Researcher: The target is a RelE/ParE family toxin from a type II toxin-antitoxin system in an unclassified Sphingomonas, possibly just one domain. Where does our 72-residue minibinder sit?

Target: MVRVELSNEAFVDLDEIASYSIAMFGVDVADAYVSELHKAFALLSEFPELGVLVAELKRRPRCLPCGRHRIFYRYEDDIVLVIRVLHHAMDPRQWLD

Starting binder: ELKRVLRELRELKEEIKRELGEGSSLVKMLEAVLFIFESATDDDDYYSEEDVAEWLEYNLDAVRKEFRRRRR

Modelled complex:
């Protein structure tokens, strides 16, 4: 099992997803969706290579789809660092450093 | 193509269950892959079938390689 850590930007992404989901669909739907995202992080702790390497992006992150979002992360030194959680329609080149 | 990859994933999972047991880490990995796929397609949301199929194929290939290594 590897450690999963979230960047400051990924924490902000999750807060924004939760807030949007509550506003649009209510607390119960938002809680279920956020739980789905946390389940995906737990799967990365067990299977850190579950996401496909996106070599063409700077910093060469891995990408795992989850719900309507994509989880961009790096796996190095037995640590999974979640960089961003972006809506699948967003262009990652515009939102990743 | 997506239907083909999903069928192959499910068939491989059942074969691995028979050979290595339900508690195998490979079975758990395939269950994780299916969970993620269902999450990504649970909504009538707009996504690229080619991107999801590529991700599924990537994981299917990884499991096939490891299964072959473990069986012998």

Modeller: Its second and third helices and the loop between them cover a hydrophobic patch formed by target L43, F47, L50, V52, L64 and P65, bordered by charged side chains. All structures and binding effects here are computed, not measured. Each candidate is compared with the template, the best design so far.

Researcher: What does V33→D do in the binder's second helix?

Modeller: Computed binding drops steeply. V33 only grazes target L50, yet aspartate leaves no reliable pose. A charge beside that leucine is probably costly to bury.

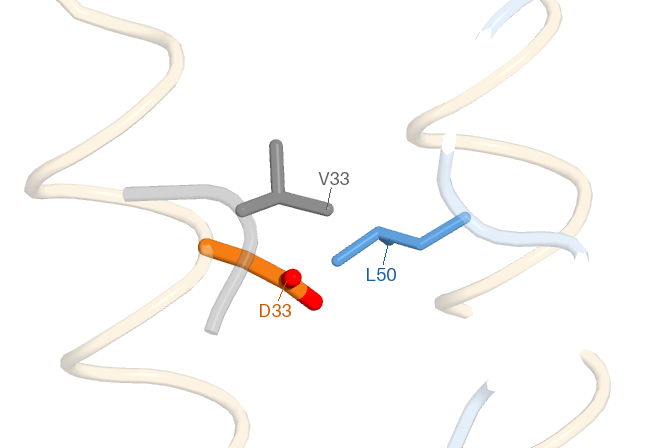
V33→D near target L50, with the old side chain gray, the new one orange and target residues blue. In every panel, a dashed line is a polar contact in that particular model; the text counts only contacts that most of the models share.

Researcher: And M29→V with W55→Y?

Modeller: That is a large predicted loss. Binder M29 rests on target F47, while W55 lies against target L50, V52, L64 and P65 and hydrogen-bonds to the L50 backbone. The candidate has no dependable pose, and either mutation could be responsible.

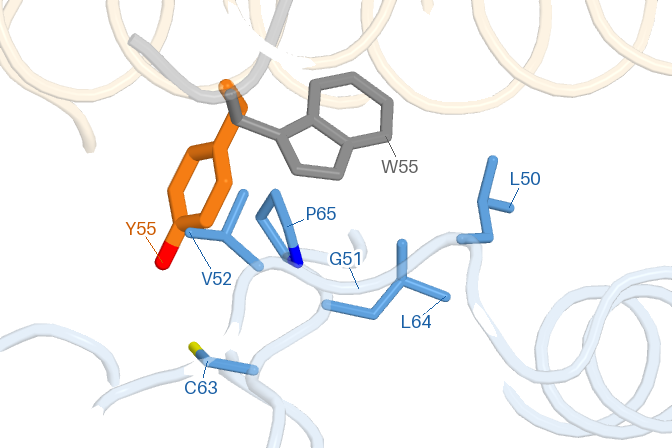
W55→Y with target L50, V52, L64 and P65.

Researcher: What about Y58→Q in the third helix?

Modeller: Predicted affinity decreases sharply. The tyrosine hydrogen-bonds to target R62 and the E49 backbone. Glutamine keeps the packing on target V52 but makes neither bond, perhaps for lack of reach.

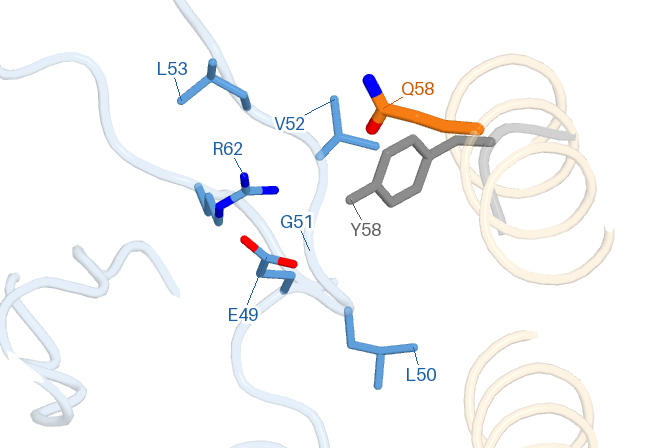
Y58→Q with target E49, V52 and R62.

Researcher: Next door, N59→D?

Modeller: It is predicted to be strongly deleterious. Binder N59 hydrogen-bonds to the backbone of target L50, and with aspartate no convincing pose emerges. The shapes are similar, but aspartate lacks the amide's hydrogen-bond donor and adds a charge.

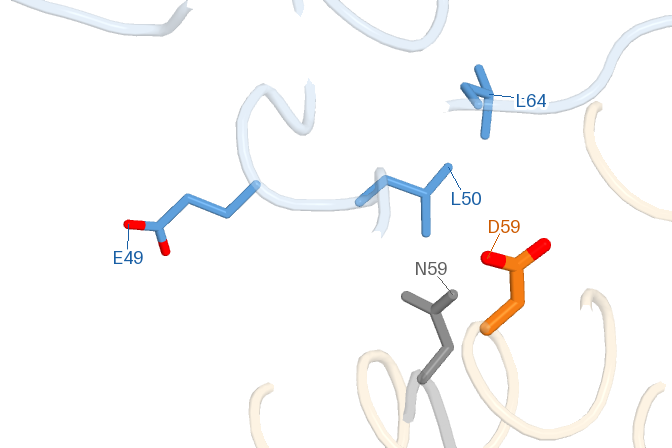
N59→D with target E49, L50 and L64.

Researcher: How does M29→F fare alongside A40→E?

Modeller: Computed binding falls a long way, with no trustworthy pose. The binder's contact with target F47 may not suit a rigid ring, or glutamate may crowd target P65 and G67, which alanine just brushes. The pair cannot distinguish these possibilities.

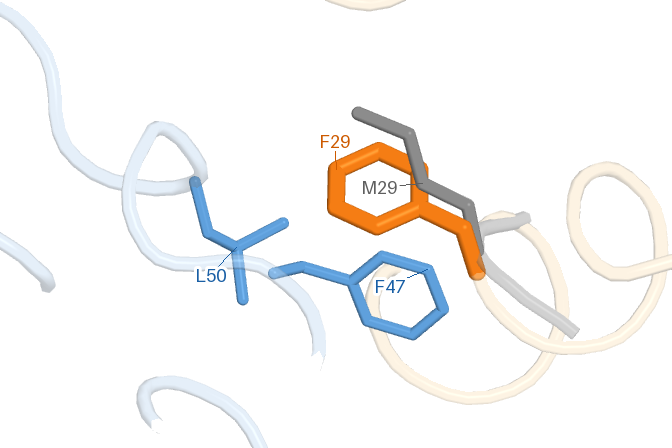
M29→F, overlaid on the template's pose, with target F47 and L50.

Researcher: What happens with F35→W in the second helix?

Modeller: Predicted affinity increases, making this the template. Tryptophan meets the same target residues, E36, K39 and L43, and its broader ring may cover them better. Binder M29 also picks up target L50, although binder I36 and W55 lose packing on A40 and L50, respectively.

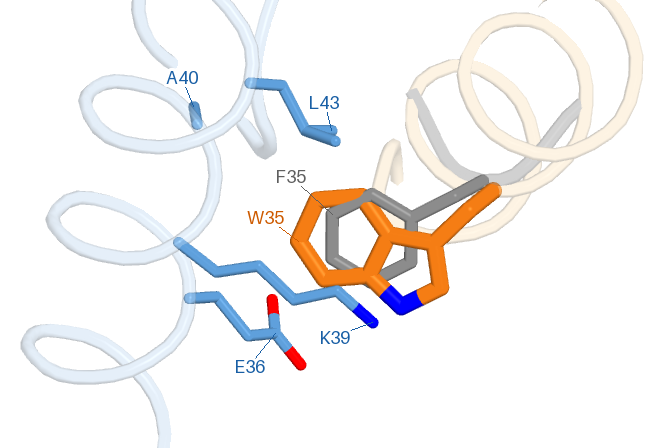
F35→W with target E36, K39 and L43.

Researcher: Then A40→G with D45→E?

Modeller: The pair is predicted to be neutral, so the template stays. Glycine, like alanine, skims target G67. Glutamate gives up the aspartate's hydrogen bond and packing with target H88, and binder S39 loses its bond to the G67 backbone. Those contacts appear dispensable here.

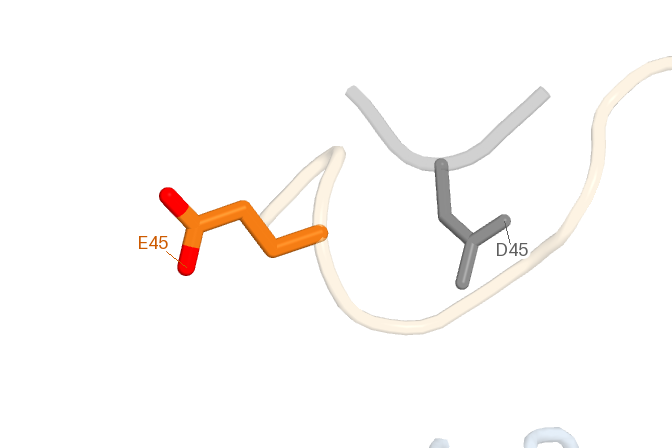
D45→E, with the old binder overlaid on the new pose and no target residue close enough to draw.

Researcher: Suppose we combine D43→H in the loop with E66→R in the third helix?

Modeller: Computed binding goes up, and both mutations enter the template. Neither old residue has a steady contact in the preceding template. Histidine now lies against target G67 and R68, while arginine forms a salt bridge with target E49, replacing a like charge with an opposite one. Either or both could explain the gain.

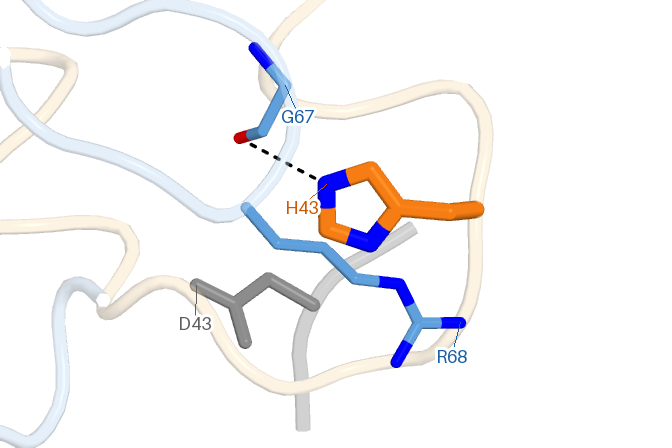
D43→H with target G67 and R68, the old binder overlaid on the new pose.

Researcher: What does Y58→Q do on this template?

Modeller: It gives a predicted loss, smaller than before. The bonds to target E49 and R62 again disappear. New contacts from binder H43 to target Y33 and E36, and from binder K28 to F47, apparently cannot compensate.

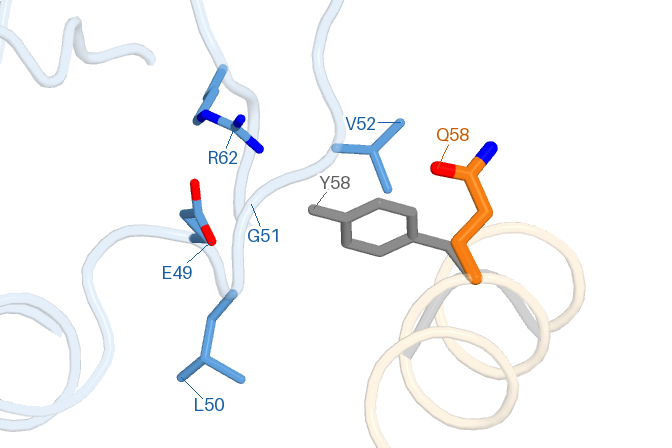
Y58→Q with target E49, V52 and R62.

Researcher: And I36→F in the second helix?

Modeller: Predicted affinity decreases. Isoleucine sits against target L43, L64 and P65. Phenylalanine trades P65 for A40 and C66, but the binder shifts: its A32 loses target L43, and its W35 loses L43 and E36. The ring seems too bulky for the original arrangement.

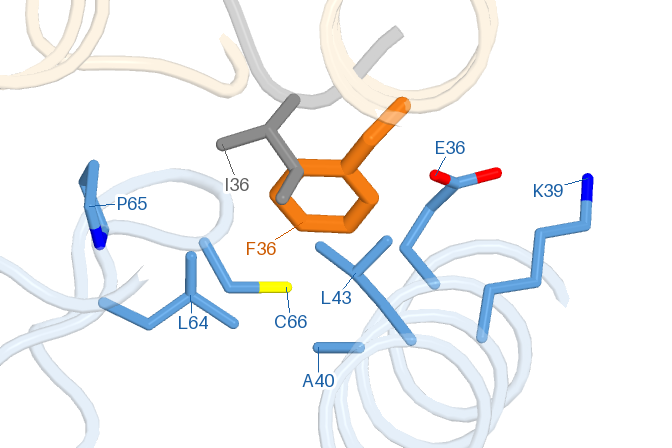
I36→F with target A40, L43, L64, P65 and C66.

Researcher: How about S25→D?

Modeller: Computed binding is essentially unchanged, and the template stands. Both side chains only skirt target F47, so this edge position probably has room for a charge.

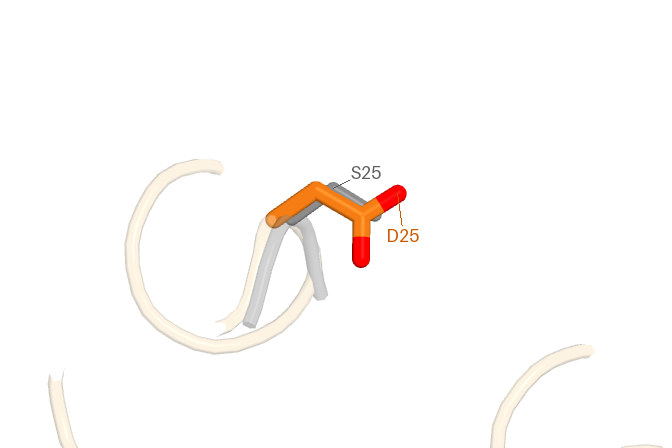
S25→D, with no target residue close enough to draw.

Researcher: In the loop, D44→N with Y47→R?

Modeller: The predicted effect is neutral, so neither is kept. Asparagine drops the salt bridge that binder D44 makes with target R68. Arginine loses the tyrosine's packing on target P65 and R70, but retains H88 and the H69 backbone bond and adds a bond to the G67 backbone. These changes may offset one another.

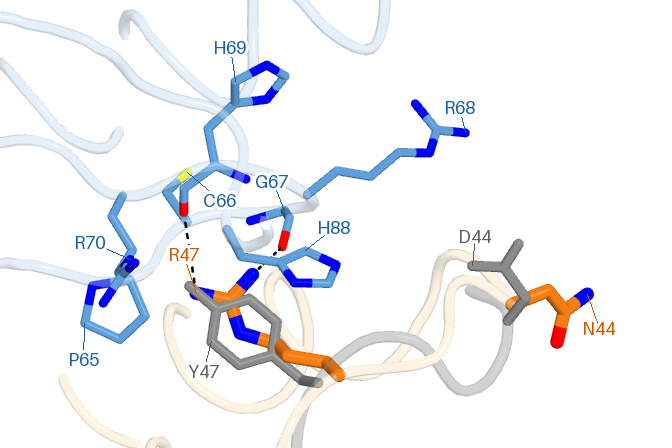
Y47→R and D44→N with target P65, G67, R68, H69, R70 and H88.

Researcher: What comes of N59→V?

Modeller: A large predicted loss, without a credible pose. Valine's side chain cannot replace the asparagine's hydrogen bond to the target L50 backbone.

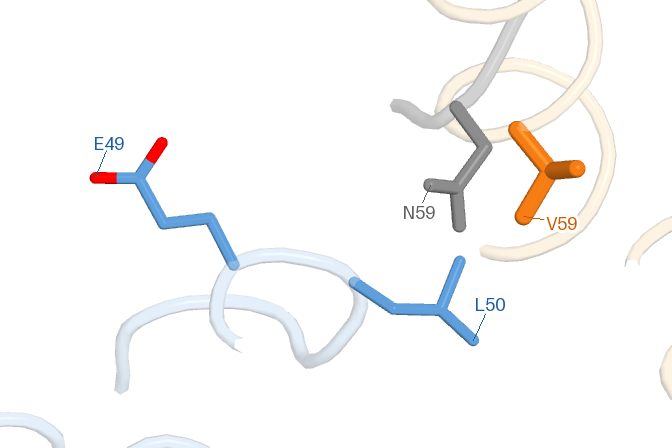
N59→V with target E49 and L50.

Researcher: And N59→F?

Modeller: Computed binding plunges, and the pose is unresolved. Extra hydrophobic surface apparently cannot stand in for that bond to target L50.

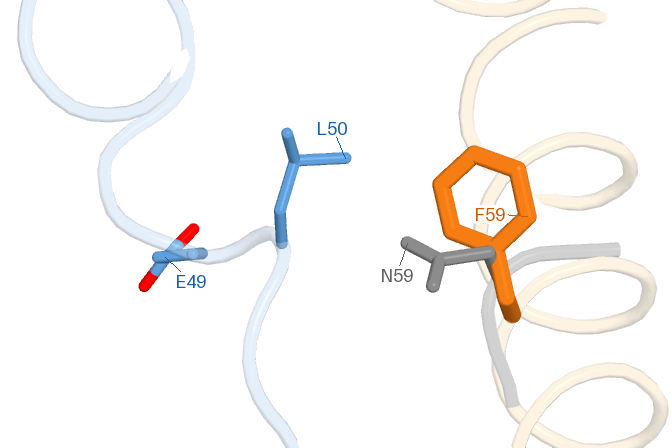
N59→F, overlaid on the template's pose, with target E49 and L50.

Researcher: What about N59→I together with R66→K?

Modeller: Predicted affinity decreases greatly, leaving no reliable pose. Lysine keeps the charge that pairs with target E49, whereas isoleucine cannot bond to target L50. Earlier results point to position 59, though this candidate doesn't isolate it.

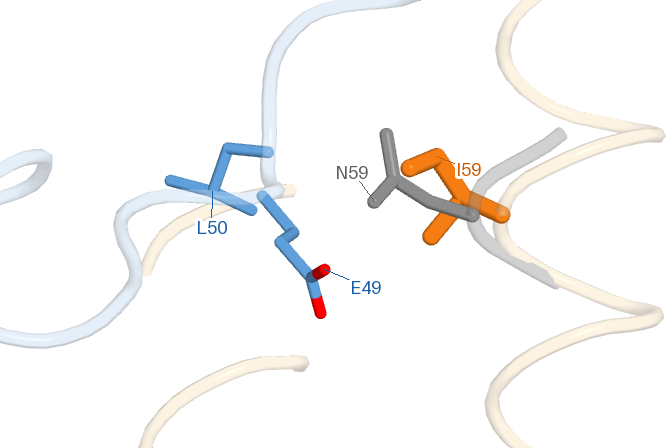
N59→I, overlaid on the template's pose, with target E49 and L50.

Researcher: Next, K28→Y with Y58→R?

Modeller: They are predicted to be severely deleterious, with no settled pose. Binder K28 hardly reaches target F47, but Y58 bonds to target E49 and R62. Arginine might be repelled by R62, although position 28 could also contribute.

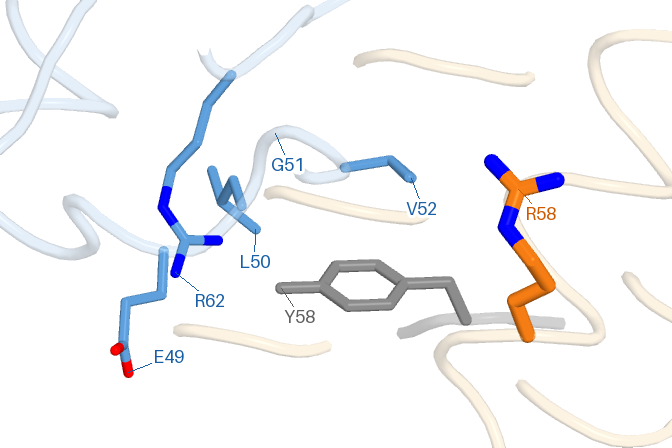
Y58→R, overlaid on the template's pose, with target E49, V52 and R62.

Researcher: And N59→R paired with R66→V?

Modeller: Computed binding goes far down, and no dependable pose remains. Valine cannot form the salt bridge with target E49. Arginine can donate hydrogen bonds but may be too long to replace asparagine at target L50. Their separate effects are unknown.

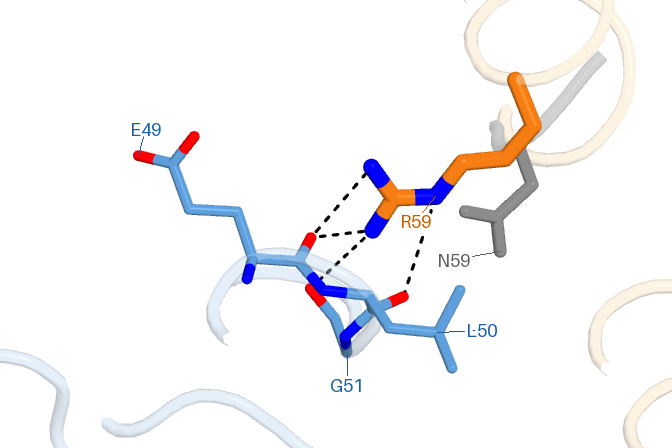
N59→R with target E49, L50 and G51.

Researcher: How do Y46→S and Y47→T fare in the loop?

Modeller: Predicted affinity holds about level, and the template is unchanged. Serine bonds to target H88 through its own backbone, which needs no ring. Threonine gives up the packing on target P65, R70 and H88 and the bond to H69, suggesting these tyrosines carry little of the interface.

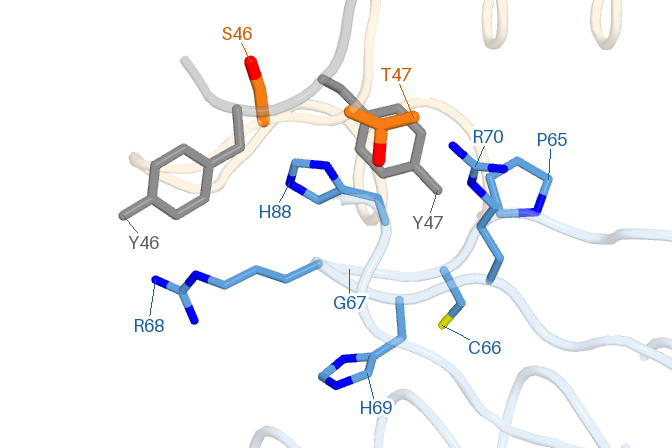
Y46→S and Y47→T with target P65, H69, R70 and H88.

Researcher: What does W55→F do in the third helix?

Modeller: It is predicted to be beneficial and joins the template. Phenylalanine loses the bond to the target L50 backbone and the contact with V52, but packs against L50 while keeping L64 and P65. The smaller, nonpolar ring may fit these residues better. Binder D45 also gains a salt bridge with target R68, while binder Y47 lets go of P65 and H88.

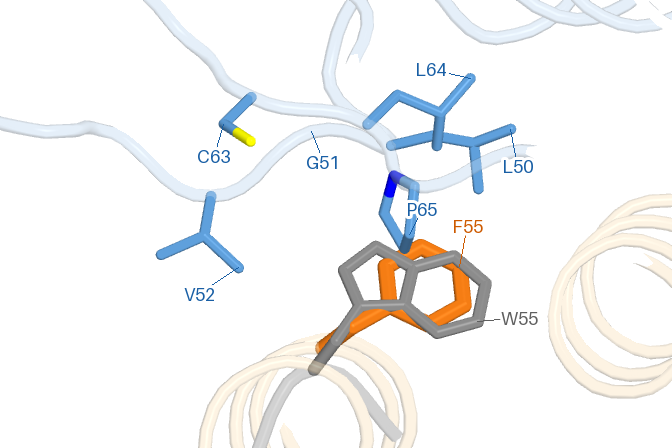
W55→F with target L50, V52, L64 and P65.

Researcher: Which design is best overall?

Modeller: The one carrying F35→W, D43→H, W55→F and E66→R. Its predicted binding is far above the start, and its modelled interface is confident.

Final binder: ELKRVLRELRELKEEIKRELGEGSSLVKMLEAVLWIFESATDHDDYYSEEDVAEFLEYNLDAVRKRFRRRRR

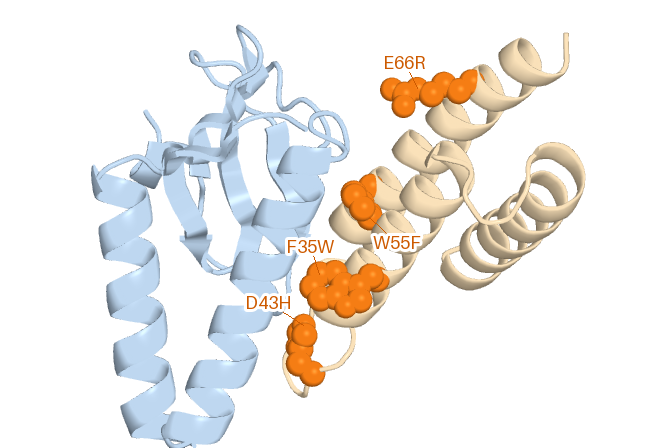
The final complex, with the target pale blue, the binder pale orange and the changed side chains as orange spheres.

Researcher: So what does this target want from a binder?

Modeller: The predictions favor a closely fitted hydrophobic core: binder M29 and A32 at target F47, W35 across target E36, K39 and L43, I36 against target L43, L64 and P65, and F55 against target L50, L64 and P65. Larger is not always better, since phenylalanine is disfavored at 36 and beats tryptophan at 55.

Beside that core, they favor binder N59 for the target L50 backbone and binder Y58 for target R62 and the E49 backbone. Binder H43 near target R68 and binder R66 opposite target E49 are favored as a pair. Binder position 25 and loop positions 44 to 47 look tolerant. The changes to avoid are a negative charge at binder position 33, a bulky ring at 36, and replacing N59 or Y58, where every candidate tried brings a predicted loss.